# Changing a minibinder against an acyl-CoA thioester hydrolase

The target is a YbgC/YbaW family acyl-CoA thioester hydrolase from Fusobacteriaceae.

Target sequence: MFSVNYKVTISDINYGGHMGNERALLLFQQSRIELFKSLGVTEINVGDNVGTIQKDAHVYYKGEVYLGDELTIIIKNIDIKKASLNFIYSVEKSEGGVVLEGSTIIVAFDYGKKKVVRFSQEFLNELEKIFL

Starting binder sequence: DLLSKYVQSLDIRADGDEVYVTYIDVNGNKQKVTYPKGQPLVIAFLDKNGDTVYLRIEYKDGQYVARIQ

The predicted pose of the binder on its target:
């Protein structure tokens, strides 16, 4: 399991005084960015010049988030395939309580050829050291 | 002791099928994470300089061990 601590800032807050619904996907992406960084890669090159694109996303809003809240963004699991990763998320307040749940499908992509490709086996092996 | 540079205290307790991790970060904030047994946990957080730090918890040789990556 992989988690990221995140403090809510004014950029996350809509005019109504709570986190905007669109911010959920950015929180999920932040957890992917930190995971990939921990593996020495990026979303645009996860090894062998293989990039990523997001195919779909699902978000379930469980609670309100306010300015100054401290969150834990959790990648609970990844369903790992040769050309796609299904990330399963939750976001919790540090004081307790789930505020978001969701998933994203991330696809291996060659940006130059604009084609779906396979992840390198080396990259998949590194993911499997965290997600069994 | 690299771990003490980034966390003031660390408690790891397994009960049933879950592992309970509690720590005090360098800012004095109490943090809690619960995760299923049989896998490692990696926690990413920011240090005082705004740099990302990775705390890895895994089961080795009959005990839970923690290290900074």
């Amino acid at each position: 399991m992989f988690s990221v601590n995140y403090k809510v800032t004014i950029s996350d807050i809509n005019y109504g005084g709570h986190m905007g619904n669109e911010r959920a996907l950015l929180l999920f992406q932040q957890s992917r960015i930190e995971l990939f960084k921990s593996l020495g890669v990026t979303e645009i090159n996860v090894g062998d010049n293989v990039g990523t694109i997001q195919k779909d996303a699902h978000v379930y809003y469980k609670g309100e988030v306010y300015l100054g809240d401290e969150l834990t963004i959790i990648i609970k699991n990844i369903d790992i395939k040769k050309a796609s990763l299904n990330f399963i998320y939750s976001v919790e307040k540090s004081e307790g309580g789930v505020v978001l749940e969701g998933s994203t499908i991330i696809v291996a992509f060659d940006y130059g050829k604009k084609k779906v490709v396979r992840f390198s086996q080396e990259f998949l092996n590194e993911l499997e050291k965290i997600f069994l | 002791d690299l771990l003490s540079k980034y966390v003031q205290s660390l408690d790891i307790r397994a009960d049933g099928d879950e592992v309970y991790v509690t720590y005090i970060d360098v800012n004095g904030n109490k943090q809690k994470v619960t995760y299923p047994k049989g896998q490692p946990l990696v926690i990413a957080f920011l240090d005082k300089n705004g740099d990302t730090v990775y705390l890895r918890i895994e089961y080795k040789d009959g005990q839970y061990v923690a290290r900074i990556q």

All structures and binding outcomes here come from computational prediction rather than measurement.

## Design 1: I43N

Does the I43N variant show enhanced predicted affinity over the starting design?

Prediction: No, greatly diminished. Binder I43 only grazes target S3 and N5, but it lies in strand 4, whose V42 and A44 form backbone hydrogen bonds with target M1, S3 and N5. With asparagine, no reliable complex emerges. Isoleucine favors β-strands much more than asparagine does, so it may hold this pairing strand in shape. The starting sequence remains the working design.

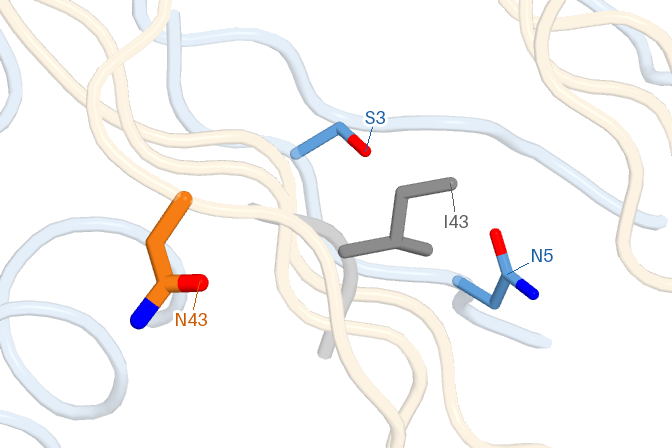
I43N is overlaid on the earlier pose near target S3 and N5, with the old side chain gray, the new one orange and target residues blue. Here and below, any dashes link polar atoms that lie close in one sampled model; the text follows the consensus of the predictions, so the two can differ.

## Design 2: Y35M

Is the Y35M variant expected to be worse at binding the target than the working design?

Prediction: Yes, it is far worse. Binder Y35, in strand 3, rests against target M1, whereas the variant cannot be placed with confidence. Flexible methionine, although hydrophobic, probably cannot replace the ring's broad, rigid surface. Tyrosine stays.

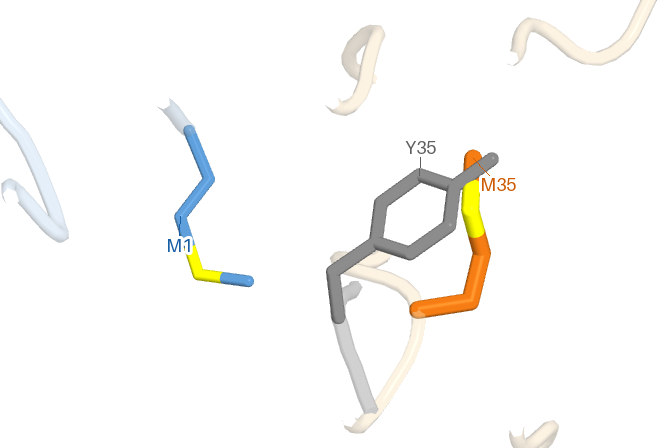
Y35M is shown beside target M1.

## Design 3: Q39E

Will the target be bound less tightly after Q39E?

Prediction: Yes, much less tightly. Binder Q39, in the loop before strand 4, hydrogen-bonds to the backbone of target M1. Glutamate leaves the binding arrangement uncertain. It has a similar shape, but adds negative charge and lacks the amide's hydrogen-bond donor, and either difference could matter. The change is dropped.

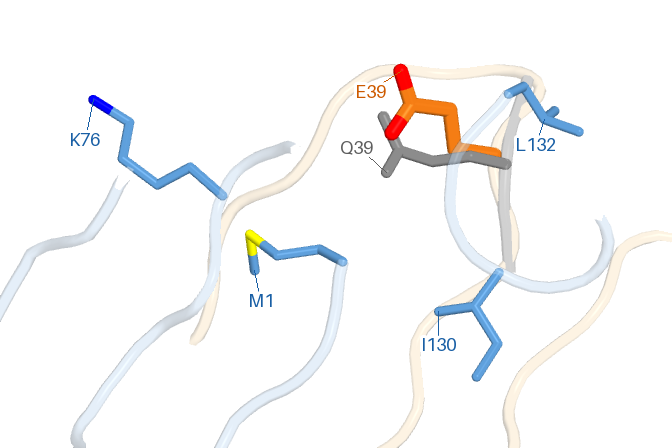
Q39E is shown with target M1, K76, I130 and L132.

## Design 4: Y54Q

Is Y54Q likely to make the binder stickier toward the target?

Prediction: No, likely far less sticky. Binder Y54, in strand 5, lies against target F2 and S38 and hydrogen-bonds to target E34. The variant has no dependable placement. Glutamine can also form hydrogen bonds, so the missing ingredient is probably the ring's reach and packing surface. Y54 is retained.

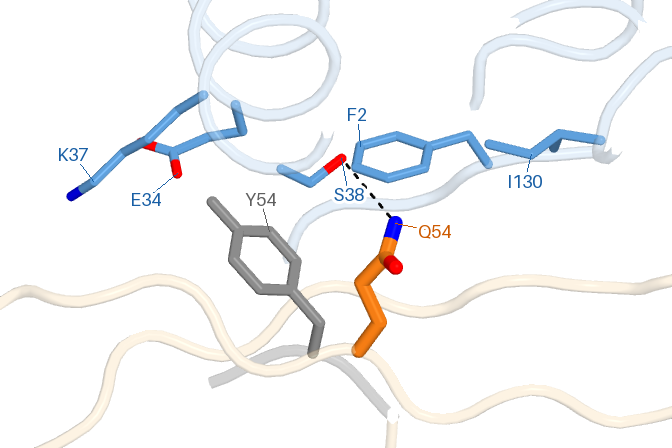
Y54Q is shown with target F2, E34, K37 and S38.

## Design 5: L41F

If the working design acquires L41F, which direction would binding move?

Prediction: Sharply downward, most likely. Binder L41, in strand 4, nestles against target M1. With phenylalanine, the model cannot settle on a complex. Both side chains are hydrophobic, which suggests that the larger, flatter ring fits this spot poorly. Leucine stays.

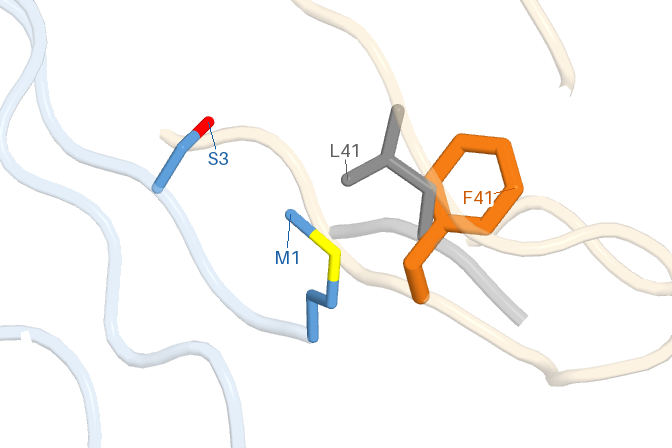
L41F is shown beside target M1 and S3.

## Design 6: Y35M/Q39E/P40V/Y59E

Is the interaction with the target likely to be reinforced by Y35M/Q39E/P40V/Y59E?

Prediction: No, likely undermined. Besides altering binder Y35 and Q39, this set replaces loop residue P40, which pairs its backbone with target M1 and leans on target I130 and L132. Binder Y59, in strand 5, has no lasting target contact.

The variant's placement is unreliable, so contacts cannot explain why the loss is milder than with Y35M or Q39E alone. Neither P40V nor Y59E can be judged separately, and the set is discarded.

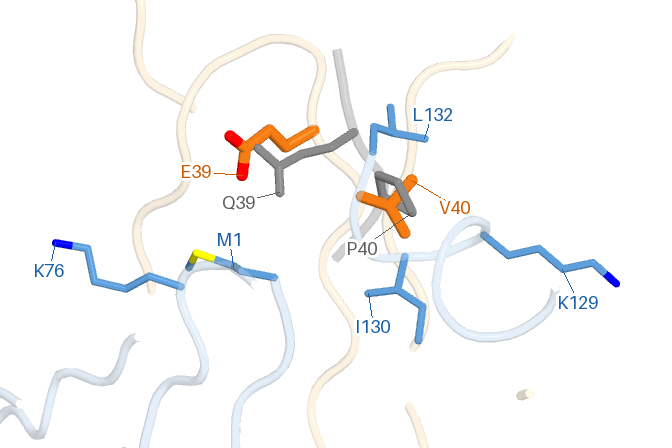
Q39E/P40V is shown with target M1, K76, I130 and L132.

## Design 7: Q39F

Does the Q39F variant show enhanced predicted affinity over the working design?

Prediction: No, greatly diminished. Phenylalanine's side chain cannot reproduce glutamine's hydrogen bond to the target M1 backbone, and no convincing complex forms in the model. Since glutamate also fares badly, a neutral, polar amide seems to suit this loop position. Q39 stays.

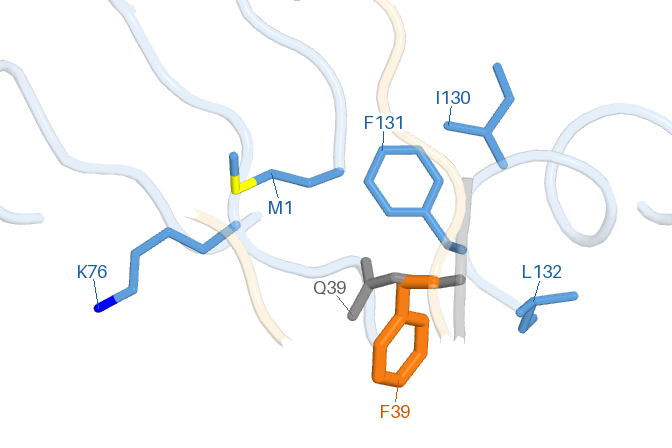
Q39F is shown with target M1, K76, I130, F131 and L132.

## Design 8: Q63K

Is the Q63K variant expected to be worse at binding than the working design?

Prediction: No, it is better. Binder position 63, in strand 6, makes no consistent contact with the target as either glutamine or positively charged lysine, so the contacts do not explain the gain. Q63K joins the working design.

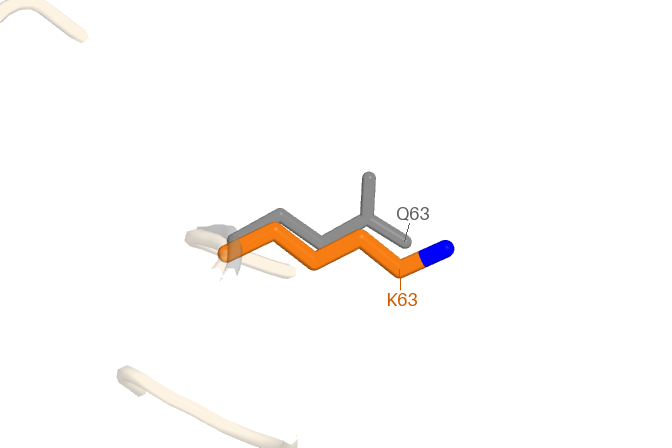
Q63K is shown with no target residue near enough to draw.

## Design 9: Y23L

Will the target be bound less tightly after Y23L?

Prediction: No, much more tightly. Binder Y23, in strand 2, hydrogen-bonds to target N5, while leucine has no persistent target contact. Elsewhere, binder Q31 gains a hydrogen bond to target S3 and packing against target V4 and N5. Binder Q39 loses its bond to target M1, and target N5 loses its backbone bond with binder A44 and its packing with binder F45.

The smaller leucine may give Q31 room to lie against the target strand, an exchange that apparently outweighs the lost bonds. Y23L is carried forward.

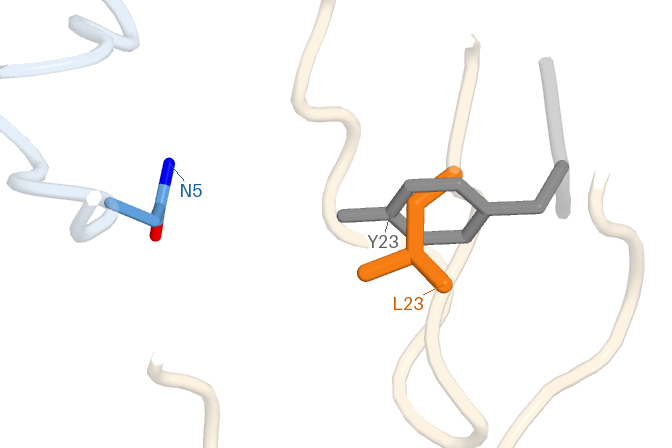
Y23L is shown near target N5.

## Design 10: T34I

Is T34I likely to make the binder stickier toward the target?

Prediction: No, likely about unchanged. At binder position 34, in strand 3, threonine and isoleucine each just brush target M1. Both are β-branched and suit a strand, which may make them interchangeable here. T34 is kept.

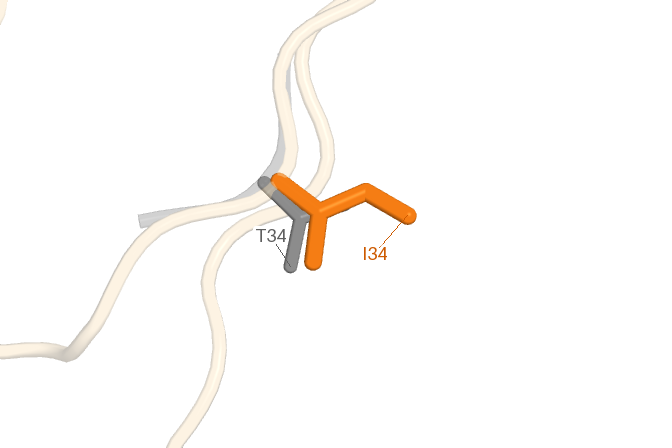
T34I is shown with no target residue close enough to include.

## Design 11: D1S/S4D/N29R/K32R

If the working design acquires D1S/S4D/N29R/K32R, which direction would binding move?

Prediction: Upward, most likely. In binder strand 3, K32 only skims target T72 and S94, whereas R32 hydrogen-bonds to the backbone of target E95. Binder position 29 lightly touches target N5 and E70 before and after. Binder positions 1, at the chain's tip, and 4, in the helix, have no regular target contact either way.

The new bond may help, but simultaneous changes prevent assigning credit. All four enter the working design.

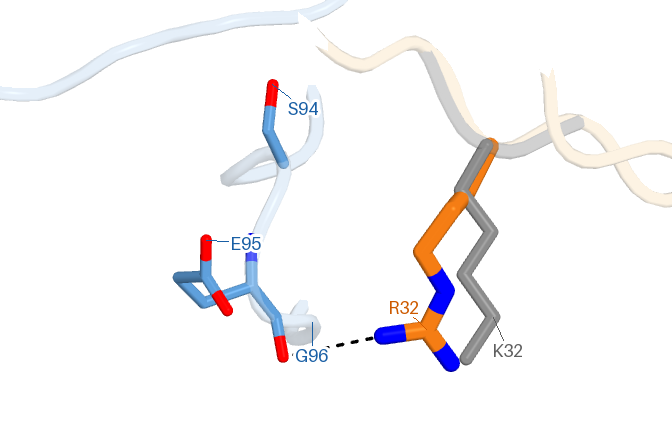
K32R is shown with target S94, E95 and G96.

## Design 12: S9I/T34I/Y35M/Q39E

Is the interaction likely to be reinforced by S9I/T34I/Y35M/Q39E?

Prediction: No, likely severely undermined. Beforehand, binder S9 in strand 1 has no stable target contact, T34 grazes target M1, and Y35 presses against it. Binder Q39 now only brushes target M1, K76 and L132. The variant yields no trustworthy arrangement. Y35M and Q39E are plausible causes, since each alone harms the starting design. The set is dropped.

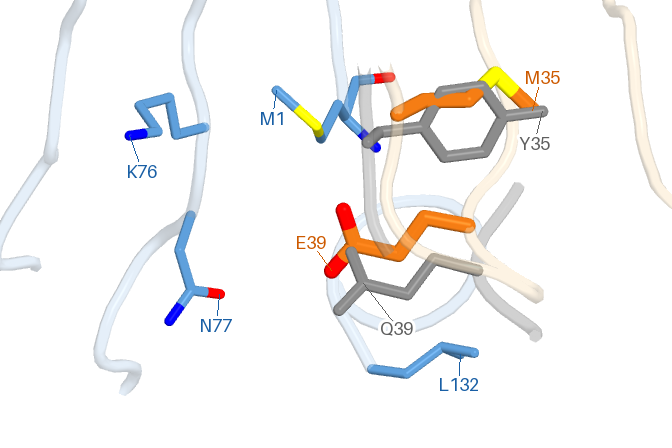
Y35M/Q39E is overlaid on the earlier pose near target M1, K76, N77 and L132.

## Design 13: T34I

Does the T34I variant show enhanced predicted affinity over the working design, which now carries R29 and R32?

Prediction: No, comparable. Either side chain still makes only glancing contact with target M1, so the added hydrophobic surface probably has little to cover. Threonine stays.

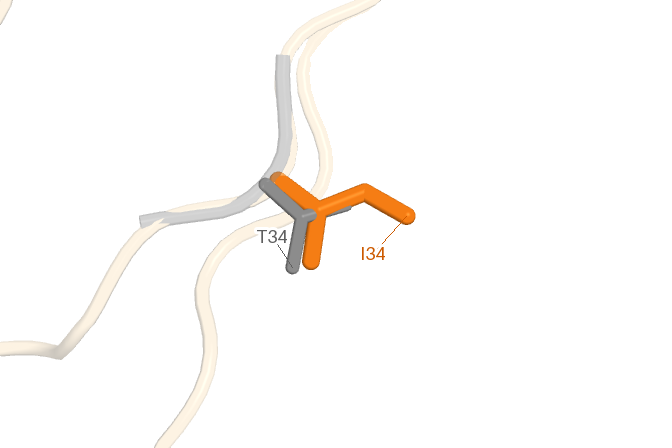
T34I is shown with no target residue within drawing range.

## Design 14: R32K

Is the R32K variant expected to be worse at binding than the working design?

Prediction: No, it is roughly equivalent. Lysine gives up the bond to the target E95 backbone and returns to skimming target T72 and S94. Meanwhile, binder R29 gains a salt bridge with target E70, which may compensate. Arginine at position 32 therefore seems dispensable, although the working design keeps it.

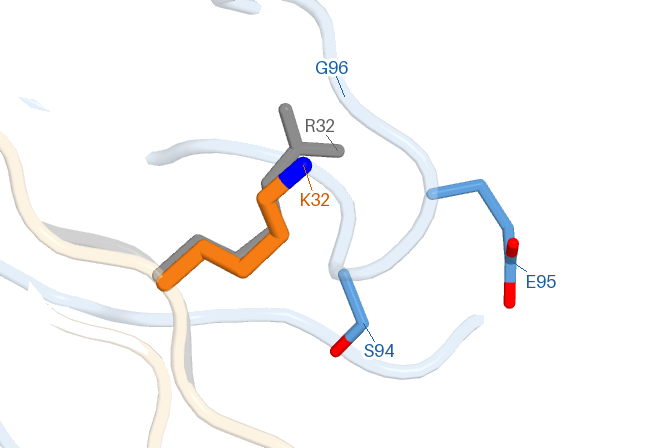
R32K is shown with target S94, E95 and G96.

## Design 15: R32H

Will the target be bound less tightly after R32H?

Prediction: Yes, less tightly. Like lysine, histidine loses the bond to target E95 and only grazes target T72 and S94, but no new salt bridge appears. Histidine is shorter and mostly uncharged, suggesting that a long, positive side chain better suits this target loop. R32 stays.

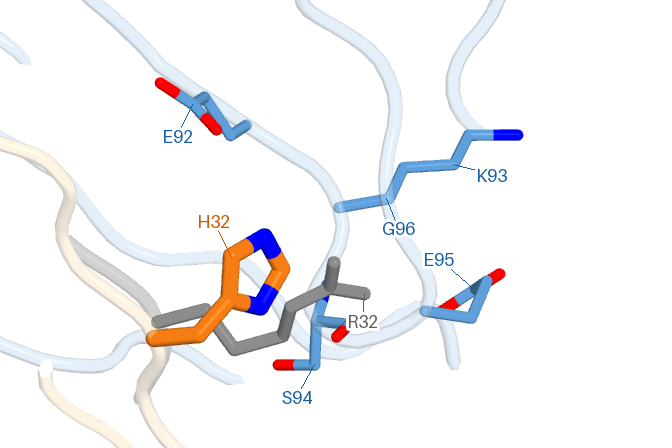
R32H is shown with target E92, K93, S94, E95 and G96.

## Design 16: Q31F/R32K/P40A/V42I

Is Q31F/R32K/P40A/V42I likely to make the binder stickier?

Prediction: No, likely far less sticky. Q31F removes the amide that bonds to target S3, and P40A removes the ring resting on target I130 and L132. V42I enlarges a residue that pairs with the target strand and fits against target F2 and I130. The variant cannot be reliably positioned. R32K alone is tolerated despite losing the bond to target E95, so suspicion falls on the other changes, without singling one out. None is kept.

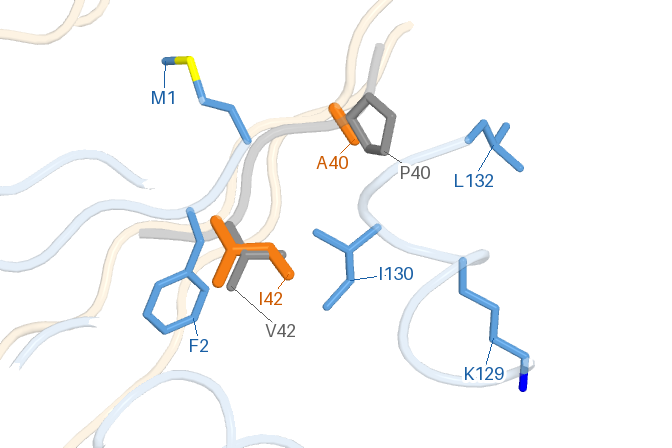
P40A/V42I is shown with target M1, F2, I130 and L132.

## The final design

The best design carries D1S/S4D/Y23L/N29R/K32R/Q63K. It is predicted to bind far better than the start, with a confidently modelled interface.

Final sequence: SLLDKYVQSLDIRADGDEVYVTLIDVNGRKQRVTYPKGQPLVIAFLDKNGDTVYLRIEYKDGKYVARIQ

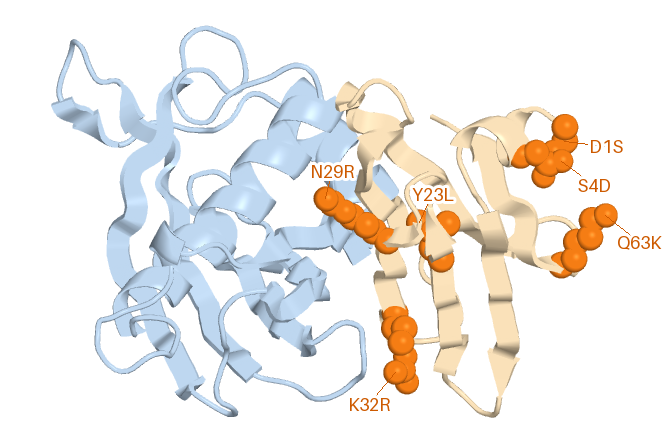
The whole final complex shows the target in pale blue, the binder in pale orange and side chains that differ from the start as orange spheres.

## What this target wants

The predictions favor a binder strand paired with the target's first strand, through the backbones of binder P40, V42 and A44. Their compact, nonpolar side chains together cover target F2, V4, I130 and L132. Around target M1, the binder does best with aromatic Y35 and aliphatic L41. Binder Y54 supplies a ring for target F2 and a hydroxyl for the helix bearing target E34 and S38, while binder T52 and R56 hydrogen-bond to target K37 and the target K129 backbone, respectively.

The models also favor leucine over tyrosine at binder position 23, with the Q31 amide reaching target S3. Binder K30 bonds to target S94, and arginine or lysine suits binder position 32 beside that loop.

The predictions advise against losing the rings at binder positions 35 and 54, and against Q39E, Q39F, L41F, I43N and R32H. Light contact does not make a position safe to change: T34I is tolerated, while I43N carries a large predicted cost.